The starting design is a nanobody modelled against an archaeal DUF91 domain-containing protein, with its long CDR3 loop lying along one of the target's strands. None of the binders here was made or assayed, so all structures and binding effects are predictions.

Target sequence: MVTEFDMYPKVKECLRKRFPASDGWEIKHRDRRSSYEPDFVVERRIGGRIERVIVEVKAECKVTRNHISQINEYAKKLAGSNVRIVKKILVVPAHANTSIVPPDIEKIYLKSFYCK

Starting nanobody: QVQLVESGGGLVQPGGSLRLSCAASGFTFSDYVMNWVRQPPGKGLEWVSDISSDGSTTTYADSVEGRFTIIRDNDKKMVYLQMTSLKTEDTAVYYCARGMPGDGSDIFIIEASYEGQGTQVTVSS

Predicted structure:
Amino acid sequence: MVTEFDMYPKVKECLRKRFPASDGWEIKHRDRRSSYEPDFVVERRIGGRIERVIVEVKAECKVTRNHISQINEYAKKLAGSNVRIVKKILVVPAHANTSIVPPDIEKIYLKSFYCK
Amino acid sequence: QVQLVESGGGLVQPGGSLRLSCAASGFTFSDYVMNWVRQPPGKGLEWVSDISSDGSTTTYADSVEGRFTIIRDNDKKMVYLQMTSLKTEDTAVYYCARGMPGDGSDIFIIEASYEGQGTQVTVSS
């Protein structure tokens, strides 16, 4: 099976295009694996406040309620009085079952990573 | 906000043909790769086809190559899927989806505010 580590290079490429540095975005990839931090945080400063995007990568063929709870907990922890969470993104392989993902989470599907 | 509205699905016999349509609004349509994806009963999404922003390059999943044709009209902000030689395994809800800005074809996106319902294609004798 594909691991999340295998997906990260494509995710970085996708995030650079989605959130270009020319618009002020900075992409932060956690420097070690930790269940306390999302895989990526994308952020920029707008008028004295920070806009943040929470990005979680899952290599599994089925998204679970625990995956949804995890990204929501990250968003809660990384919000603040001058920090707004403007988007939550879940990145998955192209064939992943995402039927339980609520509509407030954007889904990005990587075509080169298939669940068979 | 981004809106993608699919239509043209229906019930058809094996070997039949259908043409699906997707009307796009709320973004600069001509900047994006566009995709068709489908969800067979009880399964996850399956990528079907994409088309470059200017329409010059198309790609297809192996399971549909030679039978399906993706077409875009940037003036009308429309994407189409011409389906022929339909098989029972083509039964699914079909969705159109944006790719990345520019001509990157490695991904497709289901937006957080996406309101489309897809269009049902049923291939049954």
């Amino acid at each position: 099976m594909v691991t999340e580590f295998d997906m990260y290079p494509k995710v970085k490429e996708c995030l650079r295009k989605r959130f270009p540095a020319s618009d002020g975005w900075e992409i932060k990839h956690r420097d070690r694996r930790s269940s306390y931090e999302p895989d990526f945080v994308v952020e920029r400063r707008i008028g004295g406040r920070i806009e943040r995007v929470i990005v979680e990568v899952k290599a599994e063929c089925k998204v679970t309620r625990n995956h949804i709870s995890q990204i929501n907990e990250y968003a809660k922890k990384l919000a603040g009085s001058n920090v707004r969470i403007v988007k939550k993104i879940l990145v998955v392989p192209a064939h992943a079952n995402t039927s339980i993902v609520p509509p407030d989470i954007e889904k990005i599907y990587l075509k080169s990573f298939y669940c068979k | 906000q981004v809106q993608l509205v699919e239509s043209g699905g229906g019930l058809v016999q094996p070997g039949g043909s259908l043409r699906l349509s997707c009307a796009a609004s709320g973004f600069t349509f001509s900047d994006y790769v566009m995709n068709w994806v489908r969800q067979p009963p009880g399964k996850g999404l399956e990528w079907v086809s994409d088309i470059s922003s200017d329409g010059s390059t198309t790609t297809y999943a192996d399971s549909v190559e030679g039978r399906f044709t993706i077409i875009r009209d940037n003036d009308k902000k429309m994407v189409y899927l011409q389906m022929t030689s339909l098989k029972t395994e083509d039964t699914a809800v079909y969705y159109c989806a944006r790719g990345m800005p520019g001509d990157g074809s490695d991904i497709f996106i289901i937006e957080a505010s996406y309101e489309g319902q897809g269009t049902q294609v049923t291939v049954s004798s």

Numbering is sequential along each chain and follows no antibody scheme. Binder Asp106, Phe108 and Ile110 form backbone-to-backbone hydrogen bonds with target Lys111, Tyr109 and Lys107, respectively. Binder Met100 and Ile107 rest against the target helix carrying Cys14, while binder Asn35, Trp47 and Asp50 gather around target Lys111.

Each candidate makes one swap in the parent, the best nanobody so far, and is compared with it. Only swaps that rank higher are carried forward.

## Candidate 1: p.Phe108Met

Besides its backbone pairing, binder Phe108 lies against target Tyr109 and Lys111. Methionine here is predicted to weaken binding. No reliable pose emerges, but a flexible chain may be a poor substitute for a flat ring.

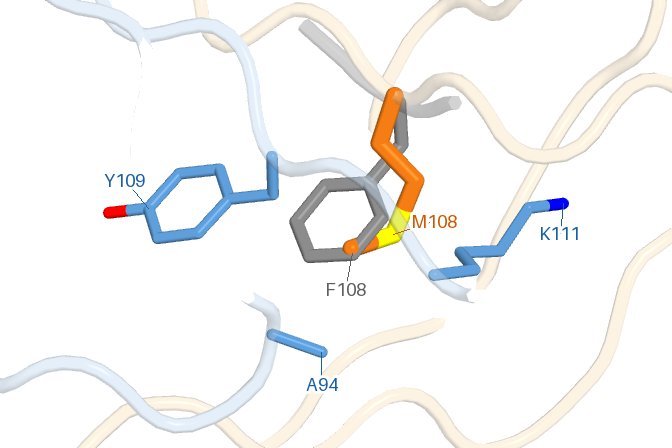
The p.Phe108Met swap, with the old side chain gray, the new one orange, and target Ala94, Tyr109 and Lys111 blue. Only one of the repeated predictions is pictured each time, with dashes for its possible hydrogen bonds; the description keeps to bonds found in a majority of the models.

## Candidate 2: p.Ile110His

Binder Ile110 pairs with the backbone of target Lys107 and nestles against that residue and Tyr109. The histidine candidate ranks lower. His110 loses the pairing and only grazes target Tyr109, suggesting that a polar ring fits this surface less well than a branched hydrocarbon.

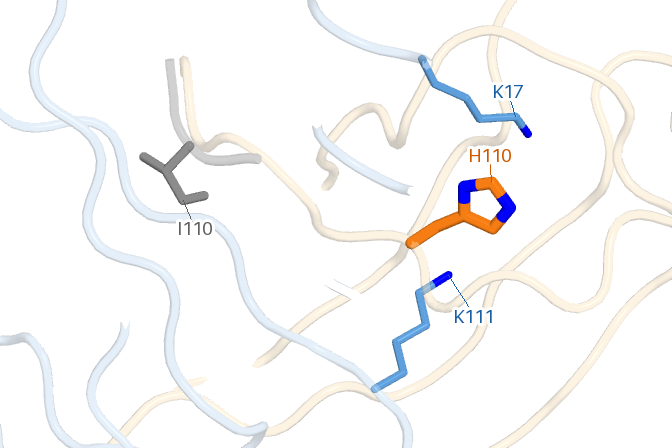
The p.Ile110His swap, with the parent overlaid on the new pose, and target Lys17 and Lys111.

## Candidate 3: p.Ser105Thr

Binder Ser105 makes only glancing contact with target Lys111. Threonine is predicted to be neutral. It gains a backbone hydrogen bond to that lysine, and binder Leu45 gains one to target His95, so added contacts need not bring a better ranking.

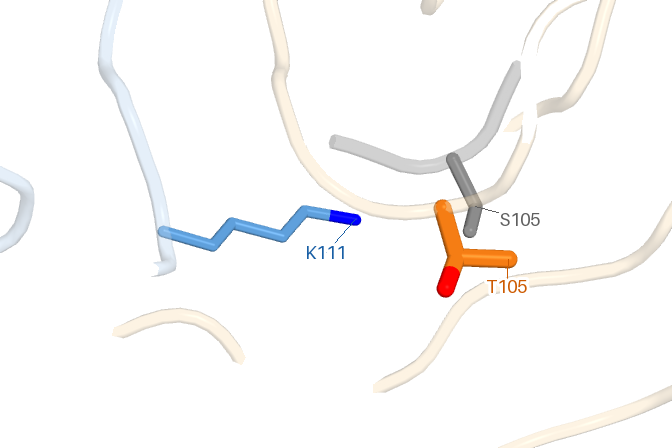
The p.Ser105Thr swap beside target Lys111.

## Candidate 4: p.Phe108Leu

Leucine replaces the binder ring that meets target Tyr109 and Lys111. The predicted effect is strongly negative. The nanobody cannot be placed with confidence, and hydrophobicity alone seems insufficient at this position.

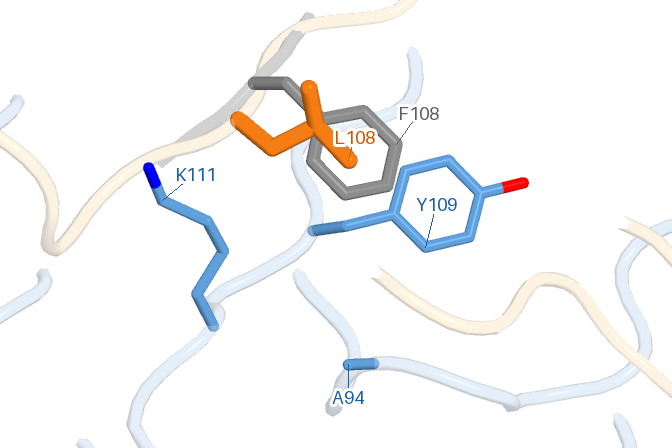
The p.Phe108Leu swap with target Ala94, Tyr109 and Lys111.

## Candidate 5: p.Ile107Val

Binder Ile107 sits between helix and strand, touching target Cys14, Ile108 and Leu110. Valine is predicted to improve binding, and this candidate becomes the parent. Val107 keeps the same partners with one carbon fewer, so it may fit a tight hydrophobic space more comfortably.

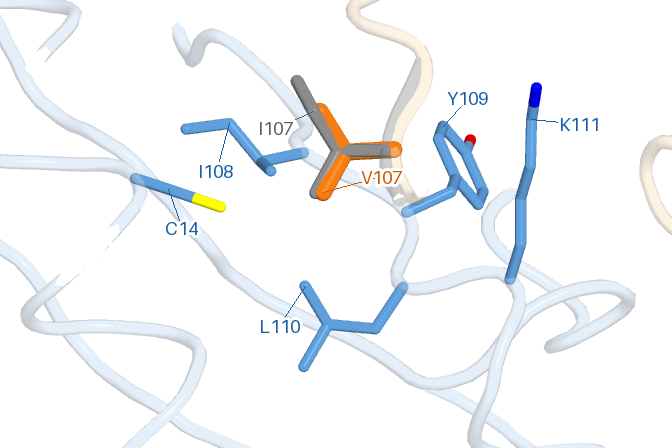
The p.Ile107Val swap among target Cys14, Ile108 and Leu110.

## Candidate 6: p.Ala112Trp

Binder Ala112 rests on target Asp104 and Glu106. Tryptophan is predicted to impair binding. It lies against target Pro103 and hydrogen-bonds to its backbone, while binder Ile109 loses contact with target Ile108. The bulky ring may be nudging the binder loop out of place.

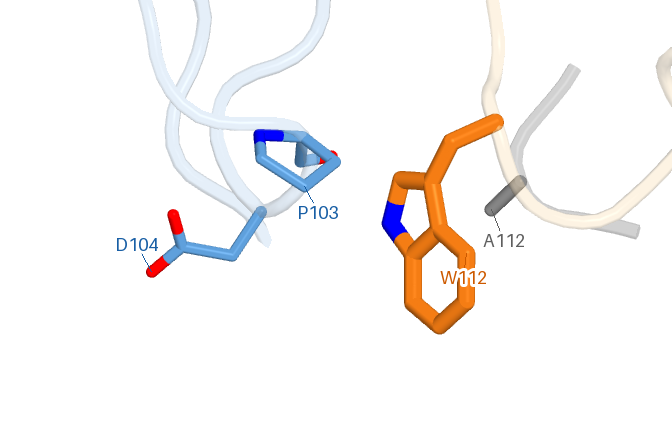
The p.Ala112Trp swap, with the parent overlaid on the new pose, near target Pro103 and Asp104.

## Candidate 7: p.Met100Phe

Binder Met100 stretches across Cys14, Lys17 and Arg18 of the target helix. With phenylalanine there, the candidate ranks lower. The ring reaches the same residues, while binder Ala112 trades contact with target Glu106 for Pro103. Extra bulk against the helix perhaps shifts the loop.

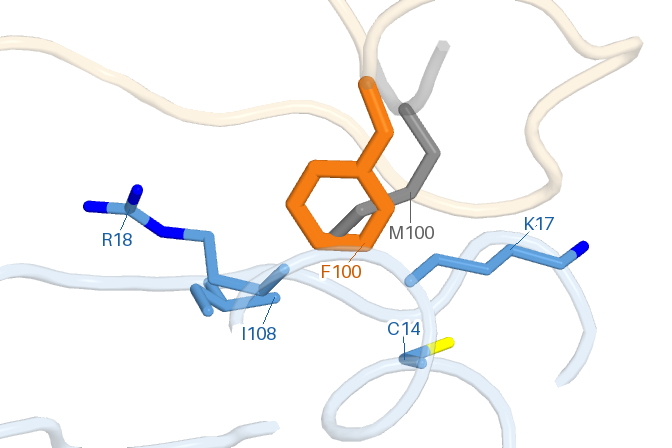
The p.Met100Phe swap with target Cys14, Lys17, Arg18 and Ile108.

## Candidate 8: p.Pro101Ser

Binder Pro101 just brushes target Lys17. Serine leaves predicted binding about the same. Its contact is equally faint, and proline's rigidity appears dispensable here.

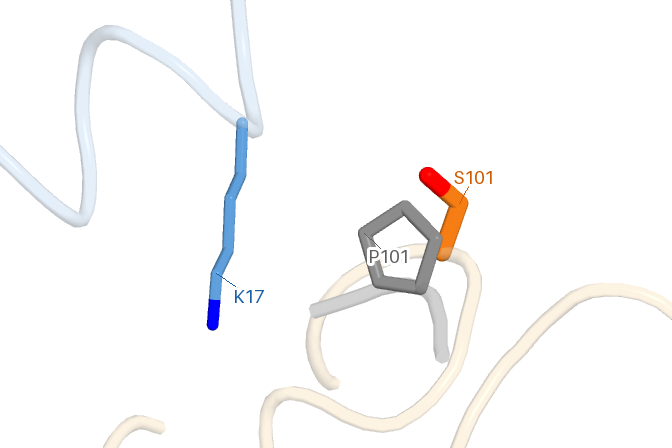
The p.Pro101Ser swap beside target Lys17.

## Candidate 9: p.Met100Val

Valine replaces the binder methionine that spans target Cys14, Lys17 and Arg18. The swap is predicted to strengthen binding greatly and joins Val107 in the parent. Val100 touches target Lys17 and Arg18 but gives up Cys14, and binder Ser105 loses a backbone hydrogen bond that the previous parent made to target Lys111. These losses do not explain the gain, though a compact side chain may let the loop settle with less strain.

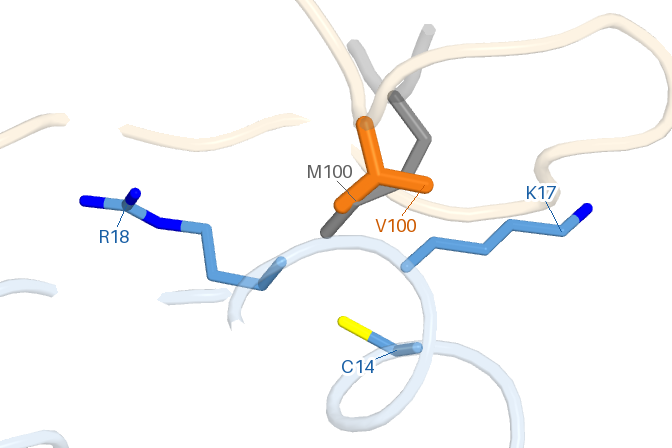
The p.Met100Val swap with target Cys14, Lys17 and Arg18.

## Candidate 10: p.Phe108Arg

Binder Phe108, still against target Tyr109 and Lys111, becomes arginine. This is predicted to be highly deleterious. There is no dependable pose to inspect, but losing the ring and placing a positive charge beside a lysine are both plausible costs.

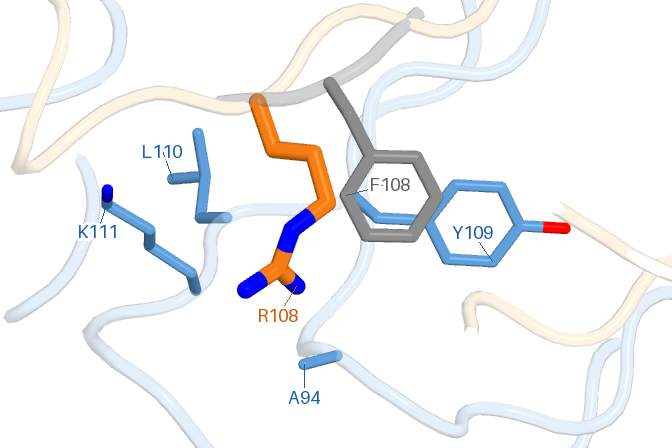
The p.Phe108Arg swap with target Ala94, Tyr109, Leu110 and Lys111.

## Candidate 11: p.Ser105Arg

In this parent, binder Ser105 skims target Lys17 and Lys111. The arginine candidate ranks about level. Arg105 makes a backbone hydrogen bond to target Lys111, and binder Ser113 pairs with the backbone of target Pro103. Meanwhile, binder Asp106 loses a hydrogen bond to target Ser112 and nears the like-charged target Glu13, so gains and losses may cancel.

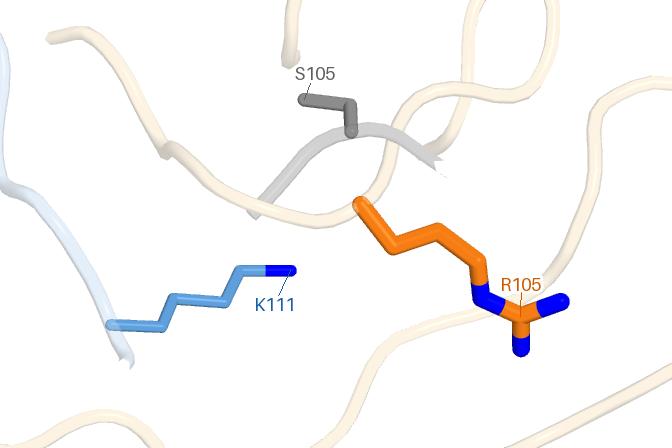
The p.Ser105Arg swap beside target Lys111.

## Candidate 12: p.Gly104Asp

Binder Gly104 scarcely reaches target Glu13 and Lys17. The predicted effect of aspartate is positive, and it is carried forward with both valines. The new carboxylate forms salt bridges with target Lys10 and Lys17. These probably outweigh its closeness to target Glu13 and the packing lost between binder Val100 and target Arg18, and between binder Val107 and target Ile108.

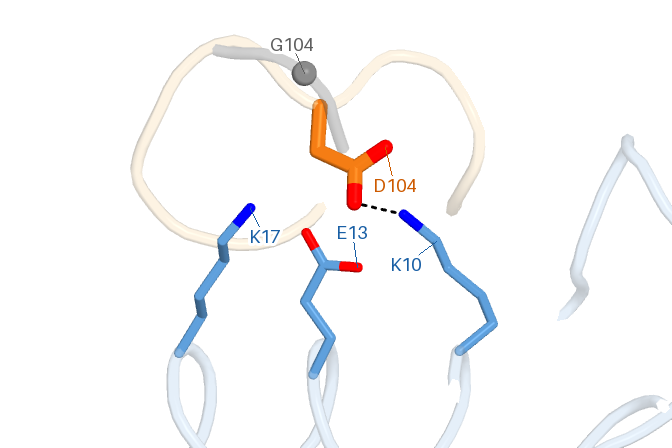
The p.Gly104Asp swap among target Lys10, Glu13 and Lys17.

## Candidate 13: p.Phe108Pro

Proline replaces binder Phe108, which pairs with the backbone of target Tyr109 and also touches Lys111. The candidate ranks far lower. Its pose is uncertain, but proline lacks both an aromatic ring and a backbone NH, so packing and strand pairing probably both suffer.

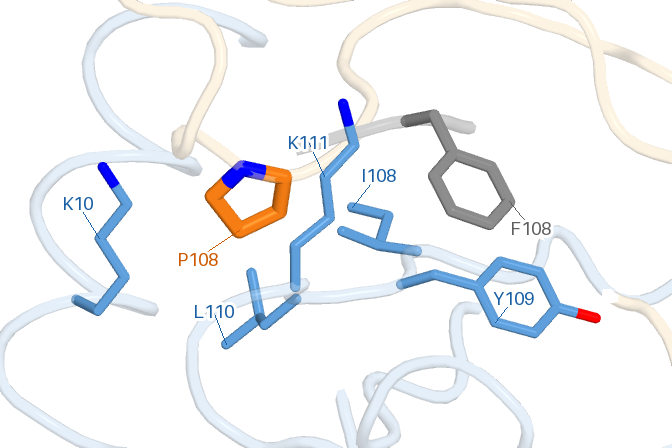
The p.Phe108Pro swap, overlaid on the parent's pose, with target Ile108, Tyr109, Leu110 and Lys111.

## Candidate 14: p.Ala112Gly

Binder Ala112 now leans on target Asp104. Removing its methyl group has little predicted effect. Gly112 only grazes target Pro103, which suggests that the alanine contact contributes little.

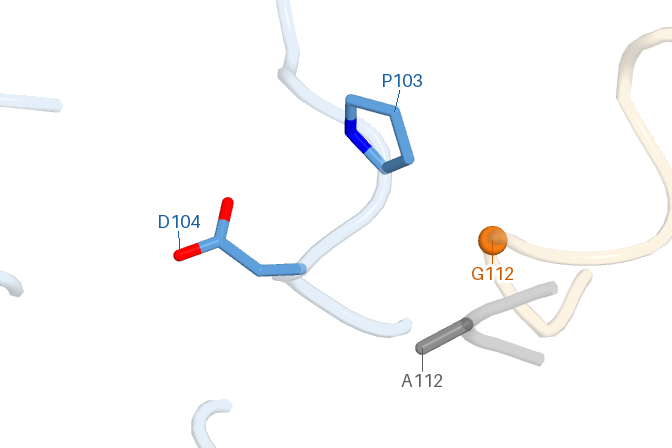
The p.Ala112Gly swap near target Pro103 and Asp104.

## Candidate 15: p.Phe108Trp

Tryptophan enlarges the binder ring that lies against target Tyr109 and Lys111. The swap is predicted to be neutral, so the parent keeps phenylalanine. Trp108 preserves the packing and backbone pairing, consistent with a need for an aromatic face. Any benefit of its size may be offset elsewhere, as binder Asn35, Glu46 and Asp104 lose their respective interactions with target Lys111, His95 and Lys17.

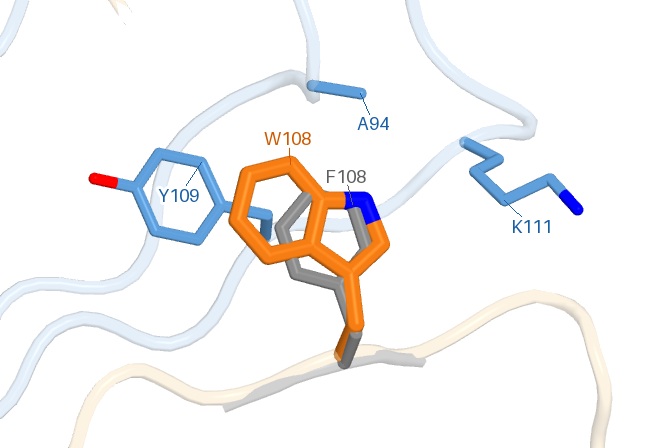
The p.Phe108Trp swap with target Ala94, Tyr109 and Lys111.

## Candidate 16: p.Asp106Val

Binder Asp106 touches target Lys10 and hydrogen-bonds to the backbones of target Lys111 and Ser112, as well as to that serine's side chain. Valine is predicted to impair binding severely. No trustworthy pose results, probably because a hydrocarbon side chain cannot sustain this polar network.

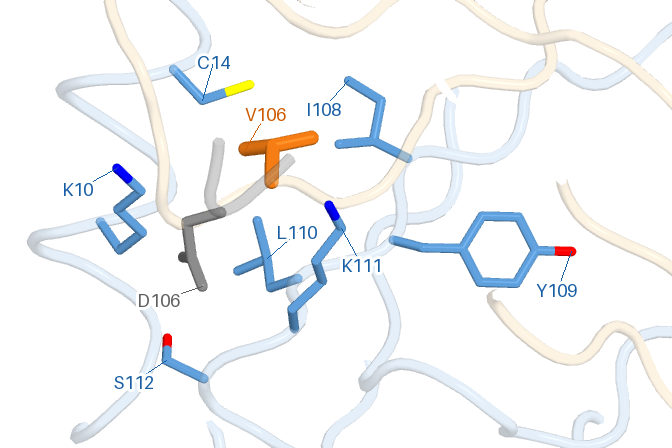
The p.Asp106Val swap, overlaid on the parent's pose, with target Lys10, Lys111 and Ser112.

## Candidate 17: p.Ala112Trp

Tryptophan again replaces binder Ala112, which in the current parent rests on target Asp104. The predicted effect is negative. Trp112 lies against target Pro103, and binder Glu111 gains a salt bridge with target Lys87. That bridge apparently cannot compensate for bulk that suits neither parent.

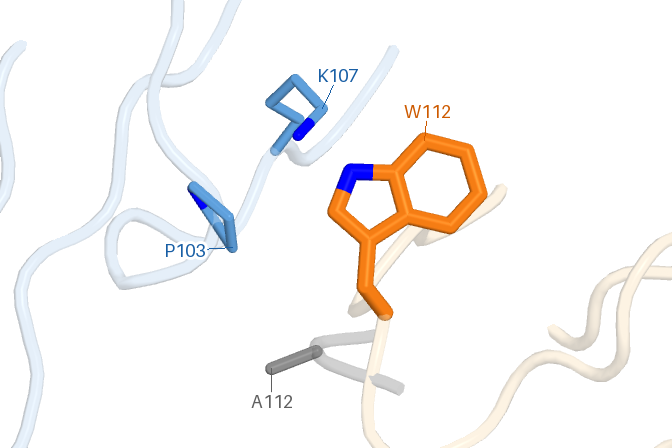
The p.Ala112Trp swap, with the parent overlaid on the new pose, near target Pro103 and Lys107.

## What the predictions favor

The best design is candidate 12, p.Met100Val/p.Gly104Asp/p.Ile107Val, which ranks far higher than the start and has a confidently modelled interface.

Final nanobody: QVQLVESGGGLVQPGGSLRLSCAASGFTFSDYVMNWVRQPPGKGLEWVSDISSDGSTTTYADSVEGRFTIIRDNDKKMVYLQMTSLKTEDTAVYYCARGVPGDDSDVFIIEASYEGQGTQVTVSS

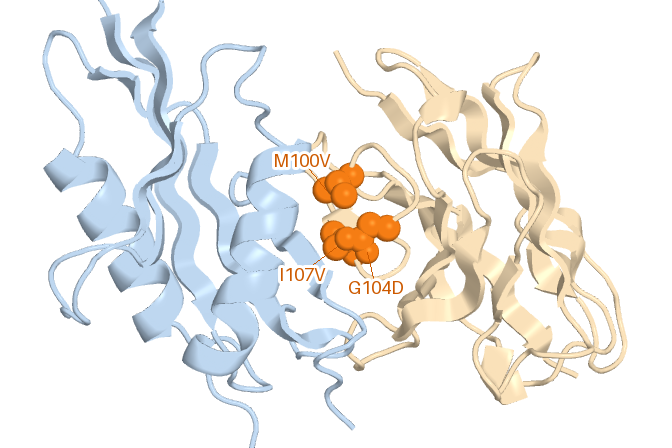
The final complex, with the target pale blue, the binder pale orange, and the side chains of p.Met100Val/p.Gly104Asp/p.Ile107Val as orange spheres.

The predictions favor a binder whose positions 106, 108 and 110 pair with the target backbone from Lys107 to Lys111. They prefer aspartate at 106 for its hydrogen bonds, an aromatic ring at 108, either phenylalanine or tryptophan, and hydrophobic isoleucine over histidine at 110. Binder Asn35, Trp47 and Asp50 support this arrangement around target Lys111, though no candidate varies them.

Facing the target helix, the favored side chains are compact valines at binder 100 and 107, and an aspartate at binder 104 that reaches target Lys10 and Lys17. Binder positions 101 and 105 tolerate the swaps tried, and 112 does best when small.

The changes to avoid, by these predictions, are a nonaromatic residue at binder 108, trading the carboxylate at 106 for a hydrocarbon, a polar ring at 110, and bulky rings at 100 or 112.